Nanobody substitutions at the surface of YhjQ

The target is YhjQ, a cellulose synthase operon protein from Photobacterium. The sequence used here may represent just one domain.

Target sequence: MKRVAIVSLRGGAGSNTVTANLAQSLVHVQKDVLVVDADPVNVLRLHLGMPFSDTDGWASRICAAGDWHASGLESPHGVAFLPFGQLNQPLLKRFIAQREASLSELFSSLTRVKRGEEREHWQLYHLVLSDLQWLTELNPSDQFDLVLVVLMPDAISYSLLQHHMGRFEAFADTDHQAPLKFVLNQFQPETELSRDFMLVMKNELGSQLSPVVLHRDMALMDSVANLTTVQHYSPGSQAARDYQSLALWCIALLSSN

The site spans helices, strands and loops, mixing hydrophobic side chains with charged ones. The binder is a nanobody, a single antibody domain with three variable loops, CDR1 to CDR3.

Starting nanobody: EVQLVESGGGLVQPGRSLTLSCAASGFSLSRVATGWYRQAPGKQRELVAAIFGHFTVYADSVKGRFTISRDNAKNSIYLQMNSLRPEDTALYYCARSDGSDPLGIGVWGQGTQVTVSS

This is the structural model for those sequences.
């Protein structure tokens, strides 16, 4: 079983888009994939075909002392997922106070999930940046295999990378932690700004930066507006090729386990 | 019309096995979480097992003894109950979320009785 955490460095960096399209590319290469959305924004579900009006999710069920697994769905294209759900402001405040306990309960249950034996099982967790602390508190036998941090090749992402560098270093210094890697998203090769910040990020991050670059592509926006992933909406797009490369890179990176 | 129909309950001796079936109509089982719940006399309804996509979840009390499975061609889920104990005596329900009640399980079957006694 492989477990990958995906987080955004900043709001709008697109970690929900990355999580959904990476999941779909892994299914295309014969992996069994479960996506867990732990972002209270609750938008990852739209990429996986959940209707706009359906607000069910594992977090909203936990807040109601209900059965979180009952929110489980499968996309039309074979991605299993647990949507976060819609919480009103009072419930969201309550959930934030118990977030780590709720994640630990869900994670413990999902590490014991029984699978068919023909395909490798992958779990993708769409987390928030503060969840890096929670990851360091897991038992050594239950550690994640990879943490992907999504950032953009721009000044805001660079500034936030510097601001959070101590957090990333503290995570990396934990003896039993997963490797932490960075992925550039929304790259625009036609703009000097995007090219310049890609070079800056390469110099700053070195081998921690994935060689796979995710381009800005309108096909991604169009696909989510149609409640699907880019592999199905526009299989010939640059974005579809980018996510195939990202999936193969993740598989190669984790193949030693 | 969305319906869930359970069958296969009965009287069995401790240590024996029983298979429950749940036939779904009006929706596809492959797209939503569906599961088995049970209610013993005087107790609250509790989860037994659930399935969504390729994933299964079990209550700790039945883990290793019970197996949930799905047959998409027959639009049915099954509960294989091995090594039955008197405390497994309950009314067993098939249920799924219907999206209209985000805080609960939306659609229930009528239930099938399982009685484990010598």
């Amino acid at each position: 079983m492989k477990r990958v955490a995906i987080v955004s460095l900043r709001g709008g960096a697109g970690s929900n888009t990355v999580t959904a399209n990476l999941a779909q590319s892994l299914v295309h290469v014969q992996k069994d994939v479960l996506v867990v959305d732990a972002d209270p924004v609750n938008v990852l579900r739209l990429h996986l075909g959940m209707p706009f009006s359906d607000t069910d999710g594992w977090a909203s069920r936990i807040c109601a002392a209900g059965d979180w697994h009952a929110s489980g769905l499968e996309s039309p294209h074979g991605v299993a997922f647990l949507p976060f759900g819609q919480l009103n402001q009072p419930l969201l405040k309550r959930f934030i106070a118990q977030r780590e306990a709720s994640l630990s309960e869900l994670f413990s249950s999902l590490t014991r999930v029984k699978r068919g034996e023909e395909r490798e099982h992958w779990q993708l967790y769409h987390l928030v940046l503060s969840d890096l602390q929670w990851l360091t508190e897991l038992n050594p036998s239950d550690q994640f295999d990879l943490v992907l941090v999504v950032l953009m090749p721009d000044a805001i992402s660079y500034s936030l990378l510097q601001h959070h560098m101590g957090r990333f270093e503290a995570f990396a210094d934990t003896d039993h932690q997963a490797p932490l890697k960075f992925v550039l998203n929304q790259f625009q090769p036609e703009t000097e700004l995007s090219r310049d910040f890609m070079l800056v990020m390469k110099n700053e991050l070195g081998s921690q930066l994935s060689p796979v670059v995710l381009h800005r592509d309108m096909a991604l926006m169009d696909s989510v507006a149609n409640l699907t992933t880019v592999q199905h909406y526009s299989p010939g797009s640059q974005a579809a090729r980018d996510y195939q490369s990202l999936a193969l890179w993740c598989i190669a990176l984790l193949s030693s386990n | 019309e969305v319906q869930l129909v359970e069958s296969g309950g009965g009287l069995v001796q401790p240590g024996r096995s029983l298979t429950l079936s749940c036939a779904a109509s009006g929706f596809s089982l492959s797209r939503v979480a569906t599961g088995w719940y049970r209610q013993a006399p005087g107790k609250q309804r509790e989860l037994v097992a659930a399935i969504f996509g390729h994933f299964t979840v079990y209550a700790d009390s039945v883990k290793g003894r019970f197996t949930i499975s799905r047959d998409n061609a027959k639009n049915s889920i099954y509960l294989q109950m091995n090594s039955l104990r008197p405390e497994d005596t309950a009314l067993y329900y098939c249920a799924r979320s219907d999206g209209s009640d985000p805080l609960g399980i939306g659609v229930w079957g009528q239930g099938t009785q399982v009685t484990v006694s010598s």

All structures and effects on binding described here come from computation, not experiment. Each trial makes one substitution in the reference, meaning the best design so far. Residues are numbered sequentially along each chain, not by an antibody scheme.

Trial 1. Problem: What does p.Phe52Gln do in CDR2? Solution: It is expected to hurt binding. Phe52 rests against the target's Leu34, Gly72 and Leu82, while the glutamine variant cannot be placed reliably. A polar amide is probably a poor replacement for an aromatic ring on this greasy patch, and Phe52 stays.

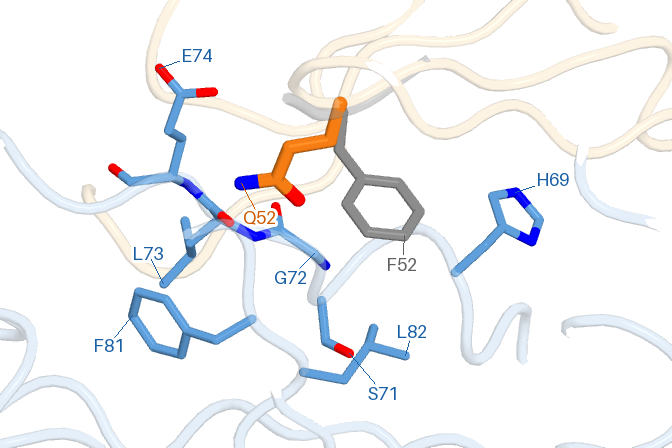
The p.Phe52Gln variant is laid onto the reference pose, with the old side chain gray, the new one orange and target residues, including Gly72 and Leu82, blue. The close-ups each come from a single predicted structure, whose polar contacts are dashed; some don't hold up in repeat predictions, and the text doesn't count them.

Trial 2. Problem: How does p.Asp101Tyr in CDR3 fare? Solution: Reduced affinity is expected, so Asp101 remains. The aspartate only grazes the target's Arg61, and the tyrosine variant has no dependable modelled position. So faint an original contact does not explain the loss.

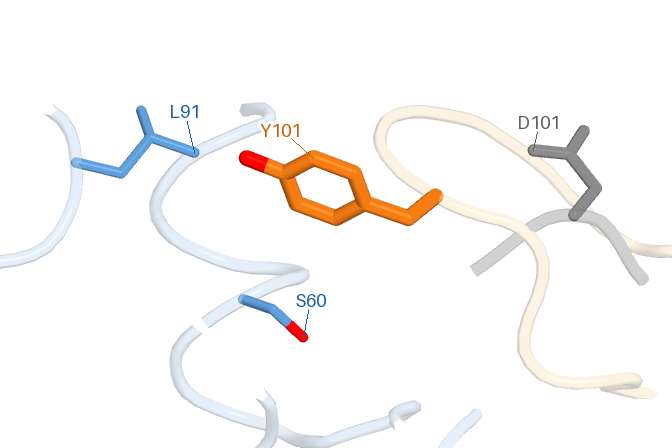
The p.Asp101Tyr variant is overlaid on the reference pose near target Ser60 and Leu91.

Trial 3. Problem: What follows from p.Arg31His in CDR1? Solution: This substitution is expected to hurt and is set aside. Arg31 makes a backbone-to-backbone hydrogen bond with target Glu74 and lies against Pro76. With histidine the binding arrangement becomes uncertain, perhaps because a short ring cannot preserve that fit.

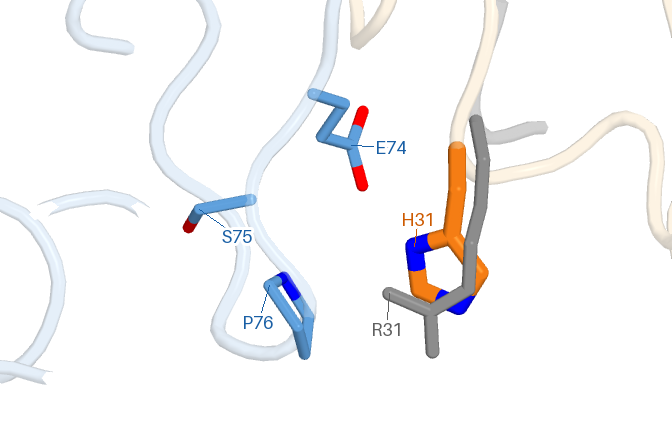
The p.Arg31His substitution appears beside target Glu74, Ser75 and Pro76.

Trial 4. Problem: What about p.Arg31Val at the same position? Solution: Valine is also expected to reduce affinity. No trustworthy arrangement emerges to replace arginine's contacts with target Glu74 and Pro76. The side chain seems to matter even though the hydrogen bond runs through the backbone, and Arg31 is kept.

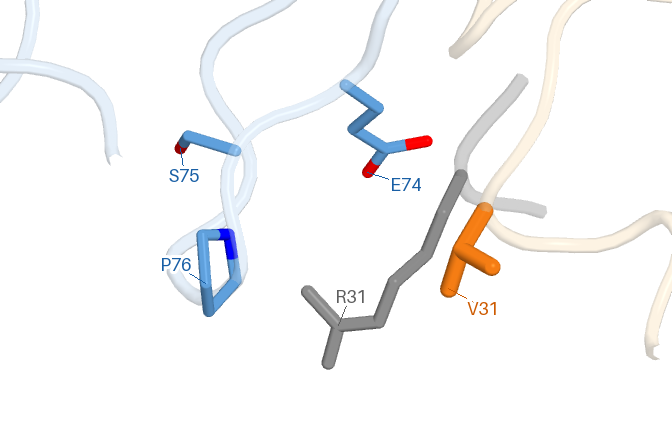
Target Glu74, Ser75 and Pro76 are shown around p.Arg31Val.

Trial 5. Problem: How does p.Gly99Arg in CDR3 affect the design? Solution: It is expected to enhance affinity, and this variant becomes the reference. Glycine has no lasting target contact. Arginine forms salt bridges with target Asp54 and Asp56, leans on Leu73 and hydrogen-bonds to the Ser71 backbone. Both its length and its positive charge plausibly suit this acidic patch.

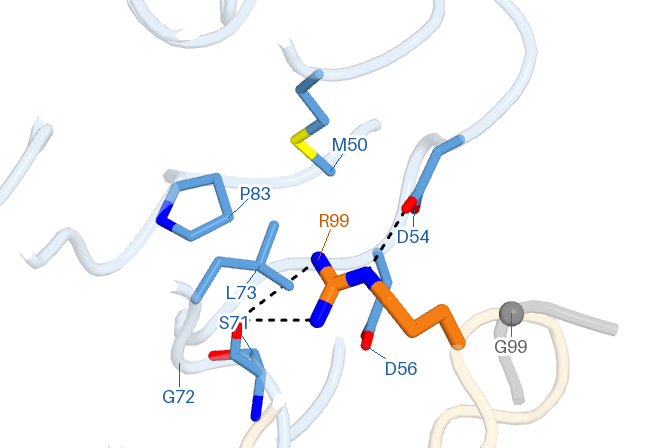
The p.Gly99Arg substitution is shown with target Asp54, Asp56, Ser71 and Leu73.

Trial 6. Problem: What does p.Phe55His do in CDR2? Solution: The change is expected to hurt, so Phe55 stays. Phenylalanine nestles among target Val33, Leu34, Ala80, Arg115 and His121, whereas histidine keeps only Leu34 and His121. The smaller, more polar ring likely covers this surface less well, and new contacts elsewhere, such as binder Val57 with target His69, do not compensate.

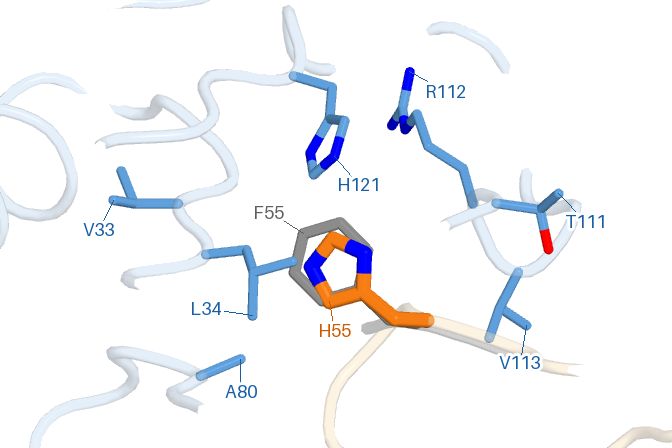
Target Val33, Leu34, Ala80 and His121 are drawn around p.Phe55His.

Trial 7. Problem: What happens with p.Arg99Asp? Solution: A large reduction in affinity is expected, and Arg99 is retained. Arginine pairs with target Asp54 and Asp56, but the aspartate variant finds no convincing placement. Repulsion is a likely cause, since a short acidic side chain would face an acidic patch.

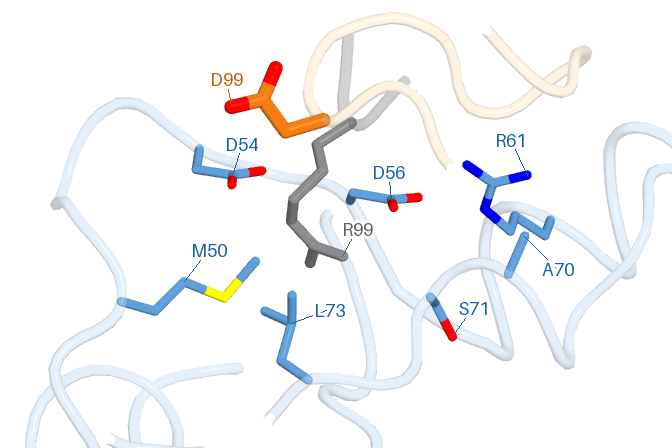
The p.Arg99Asp substitution appears with target Asp54, Asp56 and Arg61.

Trial 8. Problem: How does p.His54Val in CDR2 compare? Solution: It is expected to help, and Val54 joins the reference. Histidine touches target Asp32, while valine meets both Asp32 and Arg115. Elsewhere, binder Phe55 gains contact with target Asp32, binder Ser97 trades a hydrogen bond to target Ala70 for one to Arg61, and binder Leu103 leaves target Ala64. These scattered shifts leave the cause unclear.

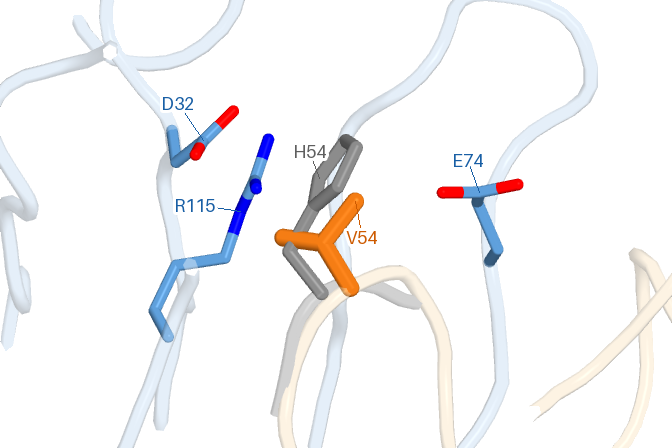
The p.His54Val substitution is drawn with target Asp32, Glu74 and Arg115.

Trial 9. Problem: What is the effect of p.Arg31Lys? Solution: It is expected to hurt greatly, leaving the reference as it is. Arginine hydrogen-bonds to the backbone of target Glu74 and rests on Pro76, but lysine merely brushes Leu73 and Glu74. Positive charge alone is evidently not enough. Taken with histidine and valine, this suggests a need for arginine's reach and flat, hydrogen-bonding tip.

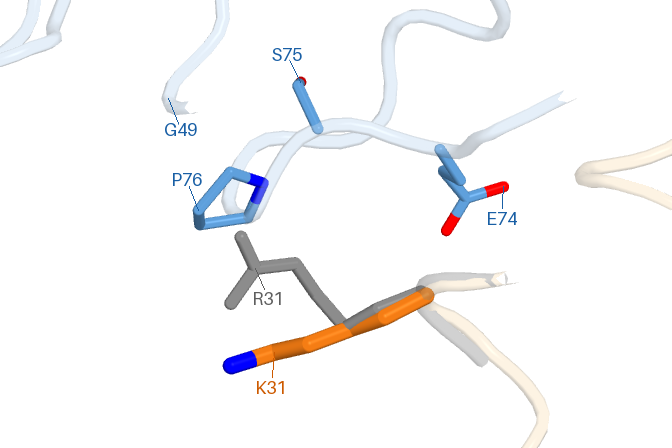
Target Glu74, Ser75 and Pro76 appear next to p.Arg31Lys.

Trial 10. Problem: Where does p.Arg99Ser leave the design? Solution: Serine is expected to reduce affinity sharply and is not carried forward. It makes only glancing contact with target Asp54 and Asp56, giving up arginine's salt bridges, its contact with Leu73 and its hydrogen bonds to the Thr55, Ala70 and Ser71 backbones. It is probably too short to fill this space.

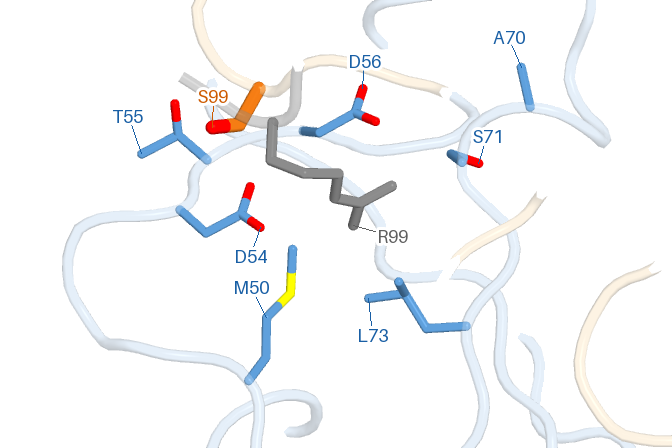
The p.Arg99Ser substitution is shown with target Asp54, Thr55, Asp56 and Ser71.

Trial 11. Problem: What does p.Ile105Tyr do in CDR3? Solution: It is expected to enhance affinity greatly, giving a new reference. Isoleucine has no consistent partner, whereas tyrosine lies against target His69 and Ala70 and hydrogen-bonds to His69. A ring tipped with a hydroxyl seems well suited to this helical surface. Other shifts may contribute, as binder Ser97 changes hydrogen-bond partners and binder Leu103 returns to target Ala64.

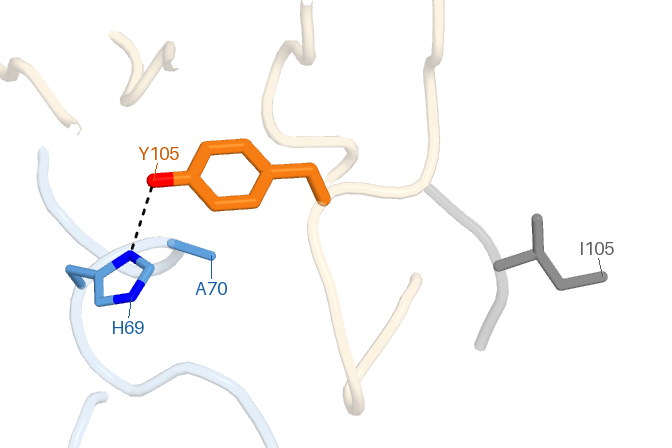
For p.Ile105Tyr, the old binder is laid onto the new pose beside target His69 and Ala70.

Trial 12. Problem: How does p.Thr56Val in CDR2 fare? Solution: Little change in affinity is expected, so Thr56 stays. Threonine has no persistent contact in the reference, and valine only skims target Val113 and Lys114. The position appears too peripheral for a swap of hydroxyl for methyl to matter.

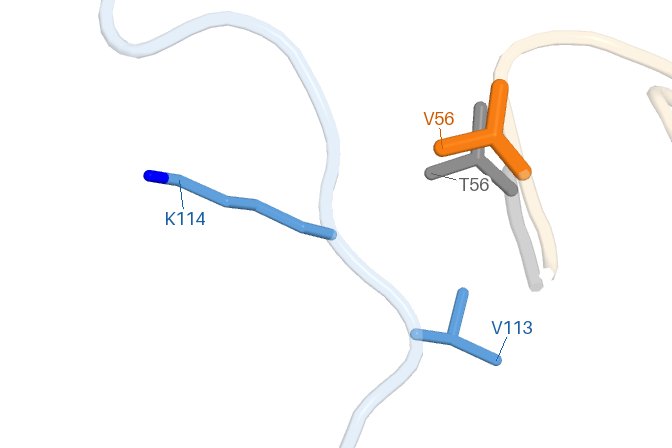
Target Val113 and Lys114 are shown beside p.Thr56Val.

Trial 13. Problem: What comes of p.Arg99Leu? Solution: It is expected to be roughly neutral, and the reference keeps Arg99. Leucine touches target Asp54 but loses the salt bridges and hydrogen bonds, while binder Leu103 gains contacts with target Arg61 and Gly66. Since glycine, serine and aspartate all rank below arginine, bulk may matter more here than positive charge. Tyr105, absent from those comparisons, might also cushion the change.

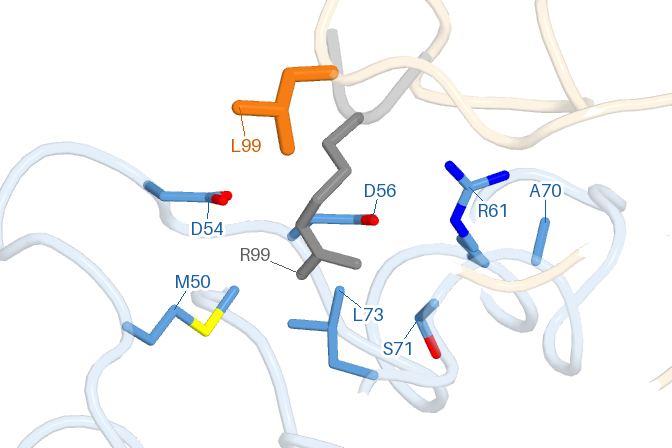
The p.Arg99Leu substitution appears with target Asp54, Asp56 and Leu73.

Trial 14. Problem: What is the effect of p.Val54Thr? Solution: Affinity is expected to hold about steady, and Val54 remains. The similarly shaped side chains both sit against target Asp32, and the added hydroxyl finds no hydrogen-bond partner on the target.

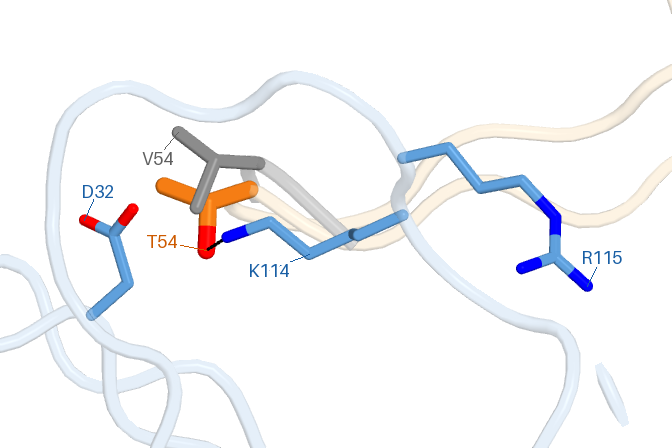
Target Asp32, Lys114 and Arg115 are drawn around p.Val54Thr.

Trial 15. Problem: How does p.Val54Arg compare? Solution: It is expected neither to help nor to hurt appreciably, so Val54 is kept. Arginine preserves valine's contact with target Asp32 and adds a salt bridge to it, but also approaches the target's positive Arg119. Attraction and repulsion may roughly cancel.

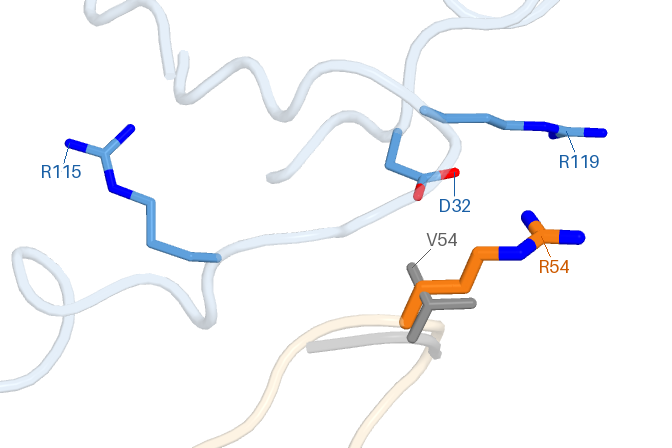
The p.Val54Arg substitution is shown with target Asp32, Arg115 and Arg119.

The best design in this ranked series carries p.His54Val, p.Gly99Arg and p.Ile105Tyr. It has a confidently modelled interface and is predicted to bind far better than the start.

Final nanobody: EVQLVESGGGLVQPGRSLTLSCAASGFSLSRVATGWYRQAPGKQRELVAAIFGVFTVYADSVKGRFTISRDNAKNSIYLQMNSLRPEDTALYYCARSDRSDPLGYGVWGQGTQVTVSS

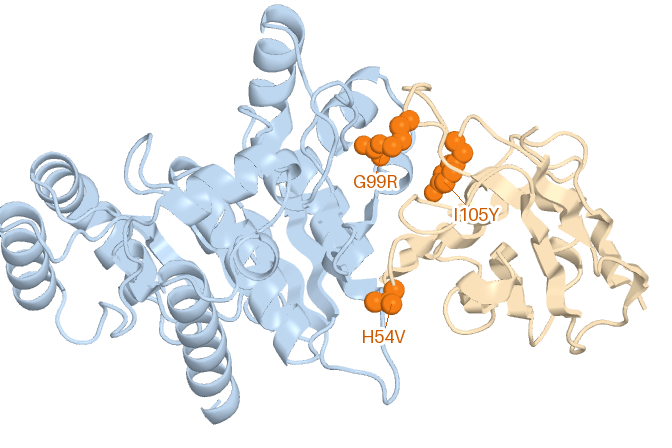
The whole final complex shows the target in pale blue and the binder in pale orange, with side chains that differ from the start as orange spheres.

What does YhjQ want from a binder? The predictions favor aromatic rings at binder positions 52, 55 and 105. Phe52 and Phe55 cover the hydrophobic strand surface around target Leu34, while Tyr105 offers both packing and a hydrogen bond at target His69. They also favor arginine at binder position 31, against target Glu74 and Pro76. Binder position 99 appears to need a sizeable side chain reaching toward target Asp54, with leucine about matching arginine when Tyr105 is present.

There is more freedom at binder position 54, where valine, threonine and arginine rank alike, and at 56, which accepts threonine or valine. The predictions argue against polar replacements for Phe52 and Phe55, small or acidic residues at 99, histidine at 54 and tyrosine at 101. They also disfavor every replacement tried for Arg31, even the similarly charged lysine.